A phenylalanine, followed in its loop by a histidine and a proline, marked the site chosen on the target, a bacterial single-stranded DNA-binding protein. A nearby strand and helix completed the surface facing the binder, a nanobody. All structures and binding effects here were computed, so they are plausible estimates rather than measurements.

Target sequence: MNNVITNANGVKVKVRVYDIGDGEVDRYTIICVSDKGKDSSGLVYYPVFACSENPFHPQGIGIYVGDYYPYRRHSYDFGKRVKDLASLPEEVIKYIKIITT

Starting nanobody, numbered sequentially rather than by an antibody scheme: QVQLQESGGGLVQPGGSLRLSCAASGRTFNILAMSWFRQAPGKEREFVATAYWLGDITFYADSVQGRFTVSRDNAKNTVYLQMNSLKPEDTAVYYCAIFGKYNRSREPDYWGQGTQVTVSS

Backbone model:
């Protein structure tokens, strides 16, 4: 339940954030659970973004990395689940608030 | 699919000012940021400034910090670059660019055609 955030439009949204560790331009993975989509086959998915500690810096800019399908097997290791979003760098929190709008 | 049109370039004396504009048209959904880059003759294209579409977030290259101001008008899908205290080393073609929200790379999705800025005595 610590994964609820108020986005830049003032709307409460849910995200799952993972941290793969220092030195990665794709250090944080953000699964936008409240922004679900449906593909042409009717399967539900969530958009996934990745960013560095400095997601607004041109060299570490956050990017869309694809979609997450719940109940599907994934080979990707996103790292450790972030339990408390307040522990994230302030710039990463700002980025999450923007991409969830 | 998206067209970018820069305007406002020209010839100016050192210490002068110019204001560039860039209007986006076409399928302009899901803009994350609009940015300015520049390229001087014989040099690689370099980042100048970015305005993020939400959150009043801007970012500047060190070489222009304090002299240039980027701003946006979301209703017009337009970004501006106010350039003050211009120097001869600011002479370049200035390009507008868009980073889309769903961009899979760290390169802009769309580029404008550029506008020439010349700072000369």

Each design was built on the reference, the best design so far, which at first was this starting nanobody.

## Design 1: position 32

Leu32Ile in CDR1 was predicted to weaken binding greatly. Leucine had only grazed target Gly62 and Ile98, whereas isoleucine rested against Ile98. That closer contact did not explain the loss.

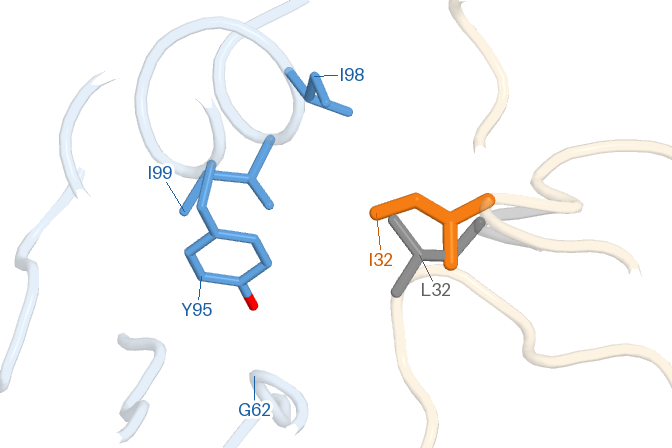
Leu32Ile near target Gly62, Tyr95 and Ile98, with the old side chain gray, the new one orange and target residues blue. These views use one predicted model apiece and draw its polar contacts as dashes; the text counts only contacts that most of the models share.

## Design 2: positions 32 and 52

Leu32Ile + Tyr52Asn gave a predicted gain and became the reference. In CDR2, Asn52 still touched target Phe56 but lacked tyrosine's hydrogen bond to its backbone. Ile32 now nestled among target Ile61, Tyr95 and Ile98. Binder Asp56 gained a salt bridge to target Lys94, and binder Ile57 reached Glu91, while binder Leu54 and Phe59 left target Thr101 and Pro58, respectively.

Since Leu32Ile alone had fared badly, Tyr52Asn made the difference in this pairing, perhaps because a smaller side chain let the binder settle against the helix.

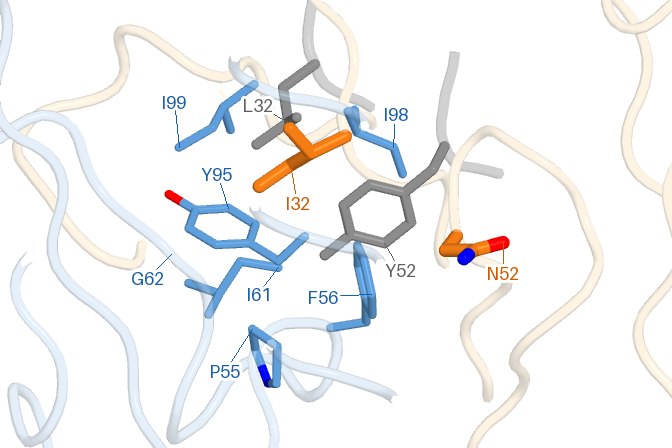
Leu32Ile + Tyr52Asn with target Phe56, Ile61, Tyr95 and Ile98.

## Design 3: position 52

With Asn52Phe, predicted affinity decreased sharply. The ring kept contact with target Phe56, and binder Leu54 regained Thr101, but binder Ile32 lost target Ile61 and Tyr95, and binder Asp56 no longer lay against Lys94. Restoring bulk apparently undid much of the new seating.

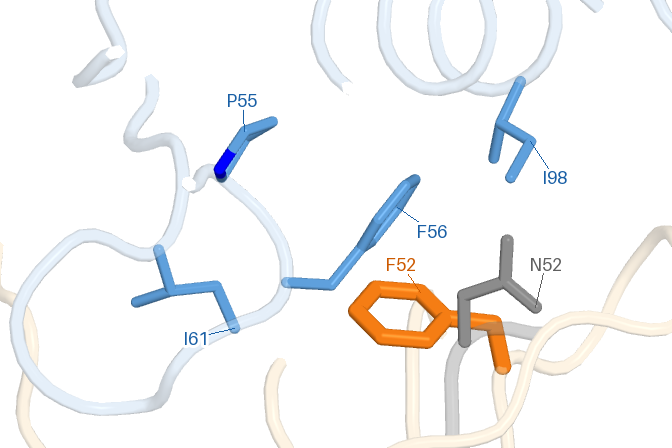
Asn52Phe beside target Pro55, Phe56, Ile61 and Ile98.

## Design 4: position 56

Asp56Tyr brought a large predicted loss. Aspartate had paired its negative charge with target Lys94, which neutral tyrosine could not do. The variant could not be placed reliably on the target, so the missing salt bridge was only a likely cause.

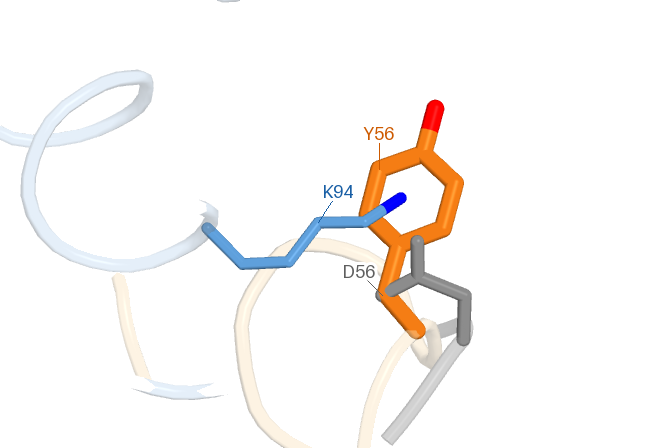
Asp56Tyr overlaid on the reference pose beside target Lys94.

## Design 5: positions 32 and 106

Ile32Asn + Arg106Lys underperformed badly in silico. Asn32 kept target Tyr95 but exchanged Ile61 and Ile98 for Phe56, and binder Leu54 also lost Ile98. In CDR3, Lys106 preserved the salt bridge to target Asp26 and the hydrogen bond to the Ile61 backbone, but no longer packed against Ile61. Both swaps gave up nonpolar contact, so either could have been responsible.

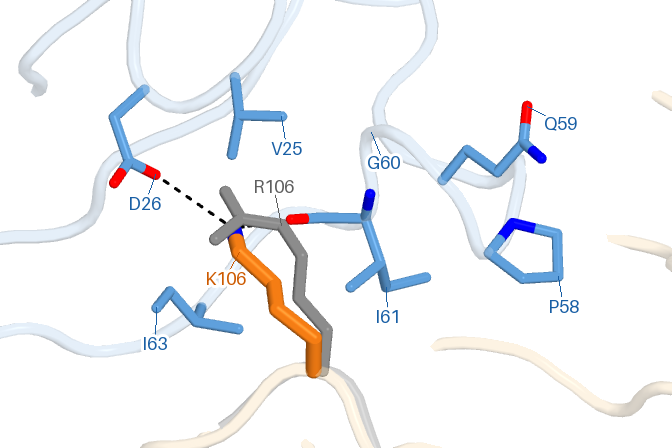
Arg106Lys with target Val25, Asp26, Ile61 and Ile63.

## Design 6: position 101

The Lys101Pro design was expected to be a much weaker binder. Lysine had lain against target Phe49 and Ile99 and donated hydrogen bonds to the backbone of Ile99 and Thr101. No dependable complex emerged with proline, which cannot donate such bonds and may also have distorted CDR3.

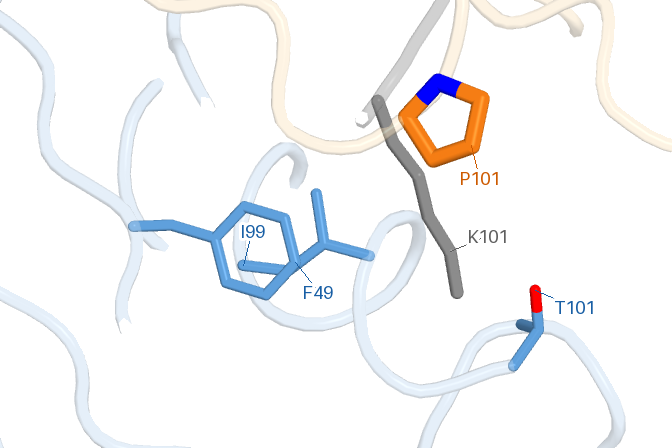
Lys101Pro placed on the reference pose near target Phe49, Ile99 and Thr101.

## Design 7: position 59

Phe59His was predicted to strengthen binding and was carried into the new reference. Phenylalanine had touched target Phe56 and His57. Histidine gave up Phe56, kept His57, and reached Asn54 and Glu91, forming a hydrogen bond with the latter. Binder Thr50 also gained a hydrogen bond to the target Phe56 backbone. A compact, polar ring probably suited these polar neighbours better.

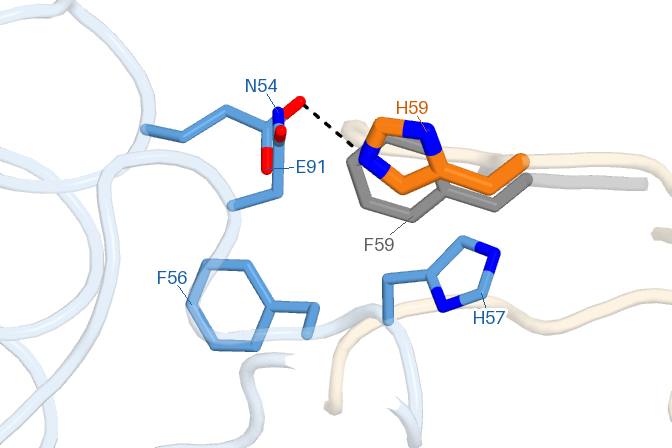
Phe59His among target Asn54, Phe56, His57 and Glu91.

## Design 8: position 102

Tyr102Asn caused a steep decrease in predicted affinity. Tyrosine had leaned on target Phe49 and Tyr64, whereas asparagine held no consistent contact. It was probably too short and polar to cover that aromatic patch.

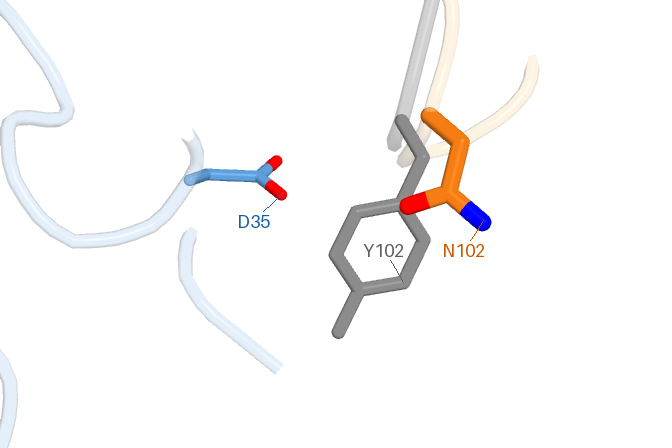
Tyr102Asn near target Asp35, with the old binder overlaid on the new pose.

## Design 9: positions 59 and 103

His59Tyr + Asn103Trp underperformed the reference in silico. Tyr59 kept histidine's partners, added target Phe56 and formed a hydrogen bond to Asn54, but binder Thr50 lost its bond to the Phe56 backbone. Trp103 retained asparagine's main-chain hydrogen bond with target Tyr64, which needs no particular side chain. The extra contacts thus brought no net benefit, and neither swap could be singled out.

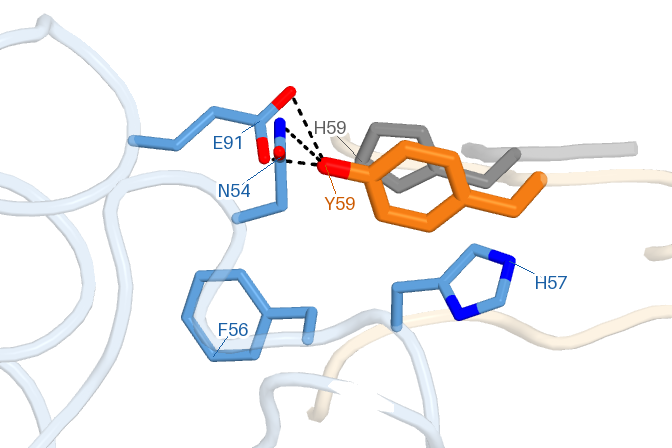
His59Tyr with target Asn54, Phe56, His57 and Glu91.

## Design 10: positions 31 and 99

Ile31Met + Phe99Leu was predicted to weaken binding severely. Binder Ile31 had merely brushed target Ile98, while binder Phe99 had sat against Pro58 and Ile61. Removing the ring was a plausible cause, but the variant's placement was uncertain and the methionine could also have contributed.

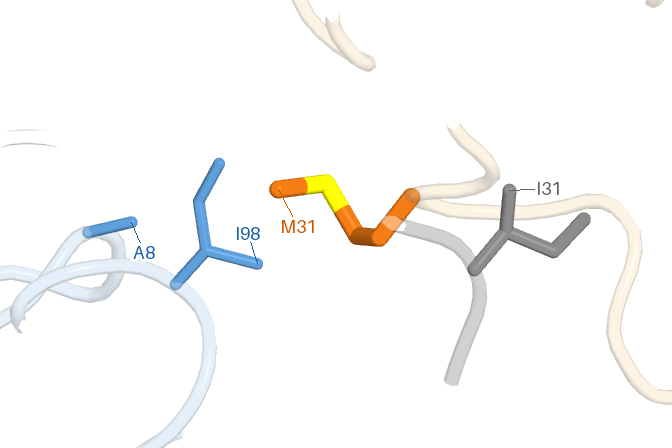
Ile31Met superimposed on the reference pose near target Ala8 and Ile98.

## Design 11: position 99

Phe99Ile produced a predicted loss. The isoleucine kept target Ile61 but not Pro58. Elsewhere, binder Ile32 lost Ile61, and framework residues Phe37 and Phe47 lost target Pro58 and His57, respectively. The broad ring seemed to support packing around the target loop in a way that a smaller, branched side chain could not.

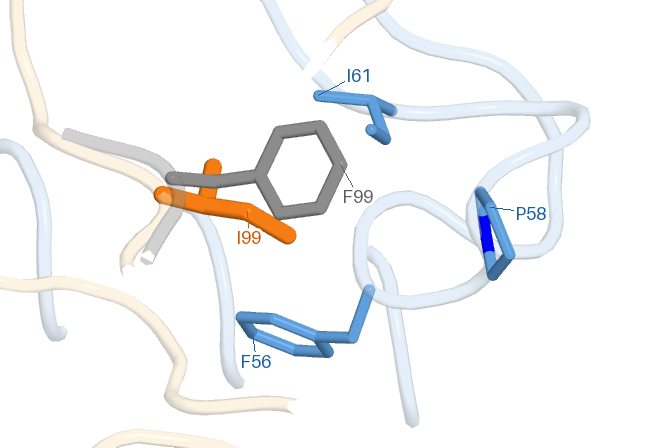
Phe99Ile beside target Phe56, Pro58 and Ile61.

## Design 12: positions 99 and 102

Phe99Leu + Tyr102Met was expected to make a far weaker binder. Leu99 held target Ile61 without Pro58, and Met102 held Tyr64 without Phe49. Binder Trp53 gained target Ile98, but binder Ile32 and Arg106 lost their packing with Ile61, and Thr50 lost its hydrogen bond. Each replacement covered only part of what its ring had covered, suggesting that hydrophobicity alone was not enough.

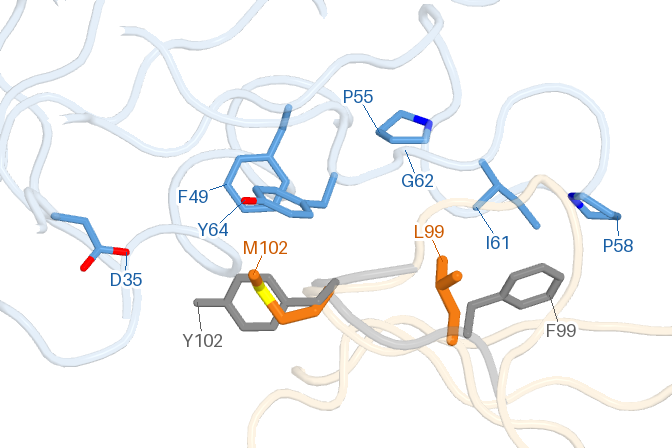
Phe99Leu + Tyr102Met with target Phe49, Pro58, Ile61 and Tyr64.

## Design 13: positions 32 and 52

Predicted affinity decreased greatly with Ile32Phe + Asn52Phe. Both positions kept their partners, with Phe32 adding target Ile98 and Phe52 adding Ile61. However, binder Phe37 and Phe47 lost target Pro58 and His57, respectively, and the hydrogen bond from binder Thr50 disappeared. The added bulk may have pushed the target loop away from the framework.

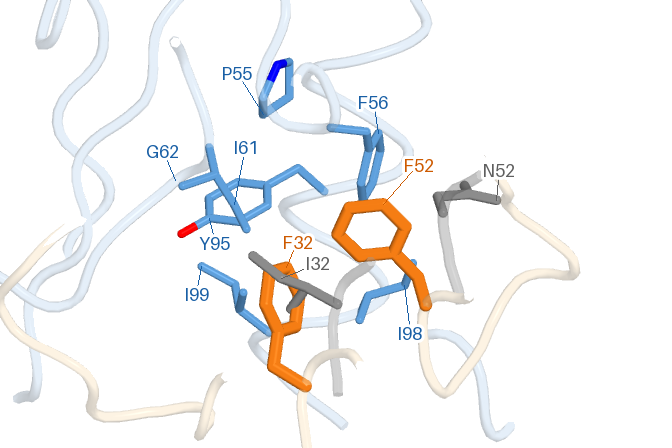
Ile32Phe + Asn52Phe among target Phe56, Ile61, Tyr95 and Ile98.

## Design 14: positions 32 and 103

Ile32Lys + Asn103Arg gave a heavy predicted loss. Binder Ile32 had contacted target Ile61 and Tyr95, and Asn103 had bonded to the Tyr64 backbone, but the variant found no convincing binding arrangement. Placing a charge in the nonpolar surroundings of position 32 may have been costly, though the arginine's effect could not be separated.

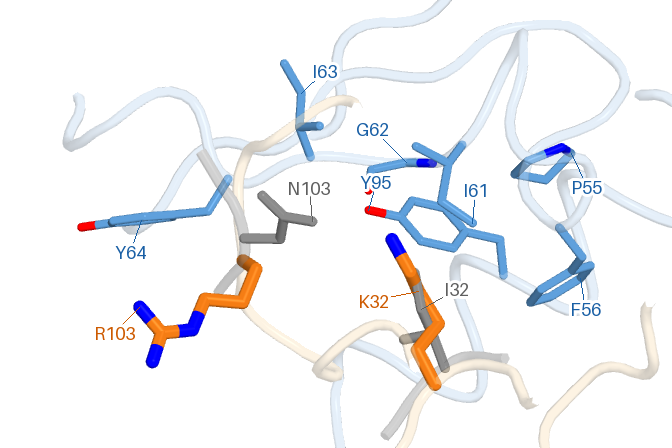
Ile32Lys + Asn103Arg laid over the reference pose near target Ile61, Tyr64 and Tyr95.

## Design 15: positions 32 and 105

Ile32Glu + Ser105Val underperformed by a wide margin in silico. Binder Ser105 had only skimmed target Ile63, and the new complex was too uncertain to interpret. Glutamate, like lysine, probably suited target Ile61 and Tyr95 less well than isoleucine did, although neither charge was tried alone.

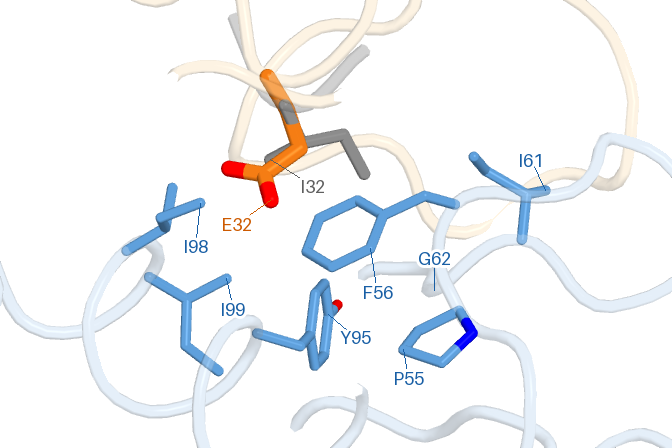
Ile32Glu overlaid on the reference pose near target Ile61, Tyr95 and Ile98.

## Design 16: positions 56 and 106

Asp56Tyr + Arg106Trp was predicted to weaken binding drastically. The swaps removed the salt bridge partner of target Lys94 and an arginine that had stretched along target Val25, Ile61 and Ile63. No trustworthy placement resulted. Asp56Tyr alone had already brought a large predicted loss, so little could be learned about tryptophan.

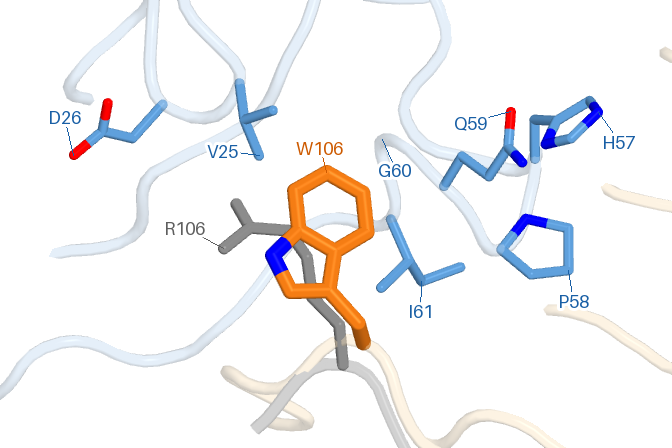
Arg106Trp placed on the reference pose beside target Val25, Asp26 and Ile61.

## Design 17: positions 99 and 103

Phe99Gly + Asn103Arg led to a large predicted loss. Glycine left no side chain to meet target Pro58 and Ile61 and may have loosened CDR3. With the binder's position unresolved, it was unclear whether Arg103 kept the backbone bond to target Tyr64 or added to the loss.

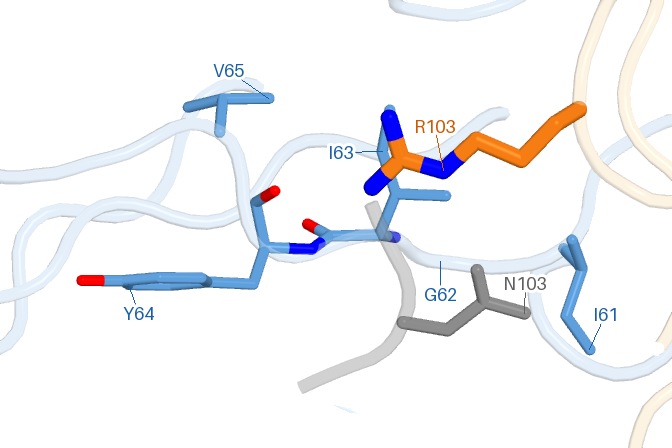
Asn103Arg superimposed on the reference pose near target Ile63, Tyr64 and Val65.

## The best design

Design 7, carrying Leu32Ile + Tyr52Asn + Phe59His, was the best overall. It was expected to be a much stronger binder than the starting nanobody, and its interface was modelled with confidence.

Final sequence: QVQLQESGGGLVQPGGSLRLSCAASGRTFNIIAMSWFRQAPGKEREFVATANWLGDITHYADSVQGRFTVSRDNAKNTVYLQMNSLKPEDTAVYYCAIFGKYNRSREPDYWGQGTQVTVSS

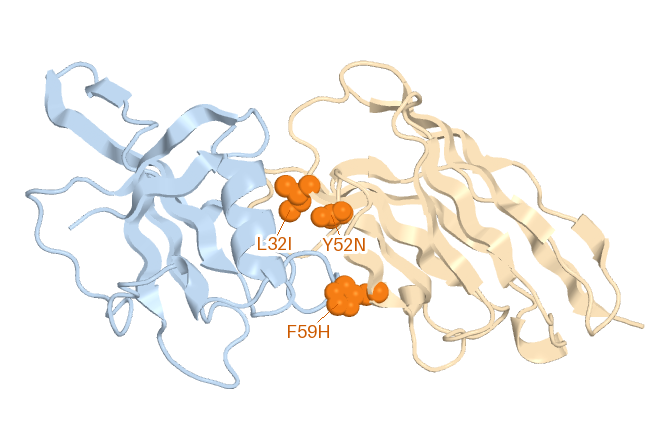
The final complex, with the target pale blue, the binder pale orange and the side chains changed from the start as orange spheres.

## What the target wanted from a binder

The predictions favored a close fit around the target loop from Phe56 to Ile61. Binder Phe99 and framework residues Phe37 and Phe47 supplied rings around target Pro58, while binder Thr50 bonded to the loop's backbone. A medium-sized nonpolar isoleucine at binder position 32 did well when paired with a small asparagine at 52. Toward the helix, polar partners were preferred: binder Asp56 for target Lys94, and binder His59 for target Glu91.

In CDR3, the predictions favored keeping Lys101 against target Phe49 and Ile99, and aromatic Tyr102 across target Phe49 and Tyr64. Binder Asn103 and Arg106 bonded to the target backbone, though neither was swapped alone. The changes to avoid were bulky rings at binder position 52, proline at 101, loss of the rings at 99 or 102, tyrosine in place of the acid at 56 and, less certainly, polar or charged side chains at 32.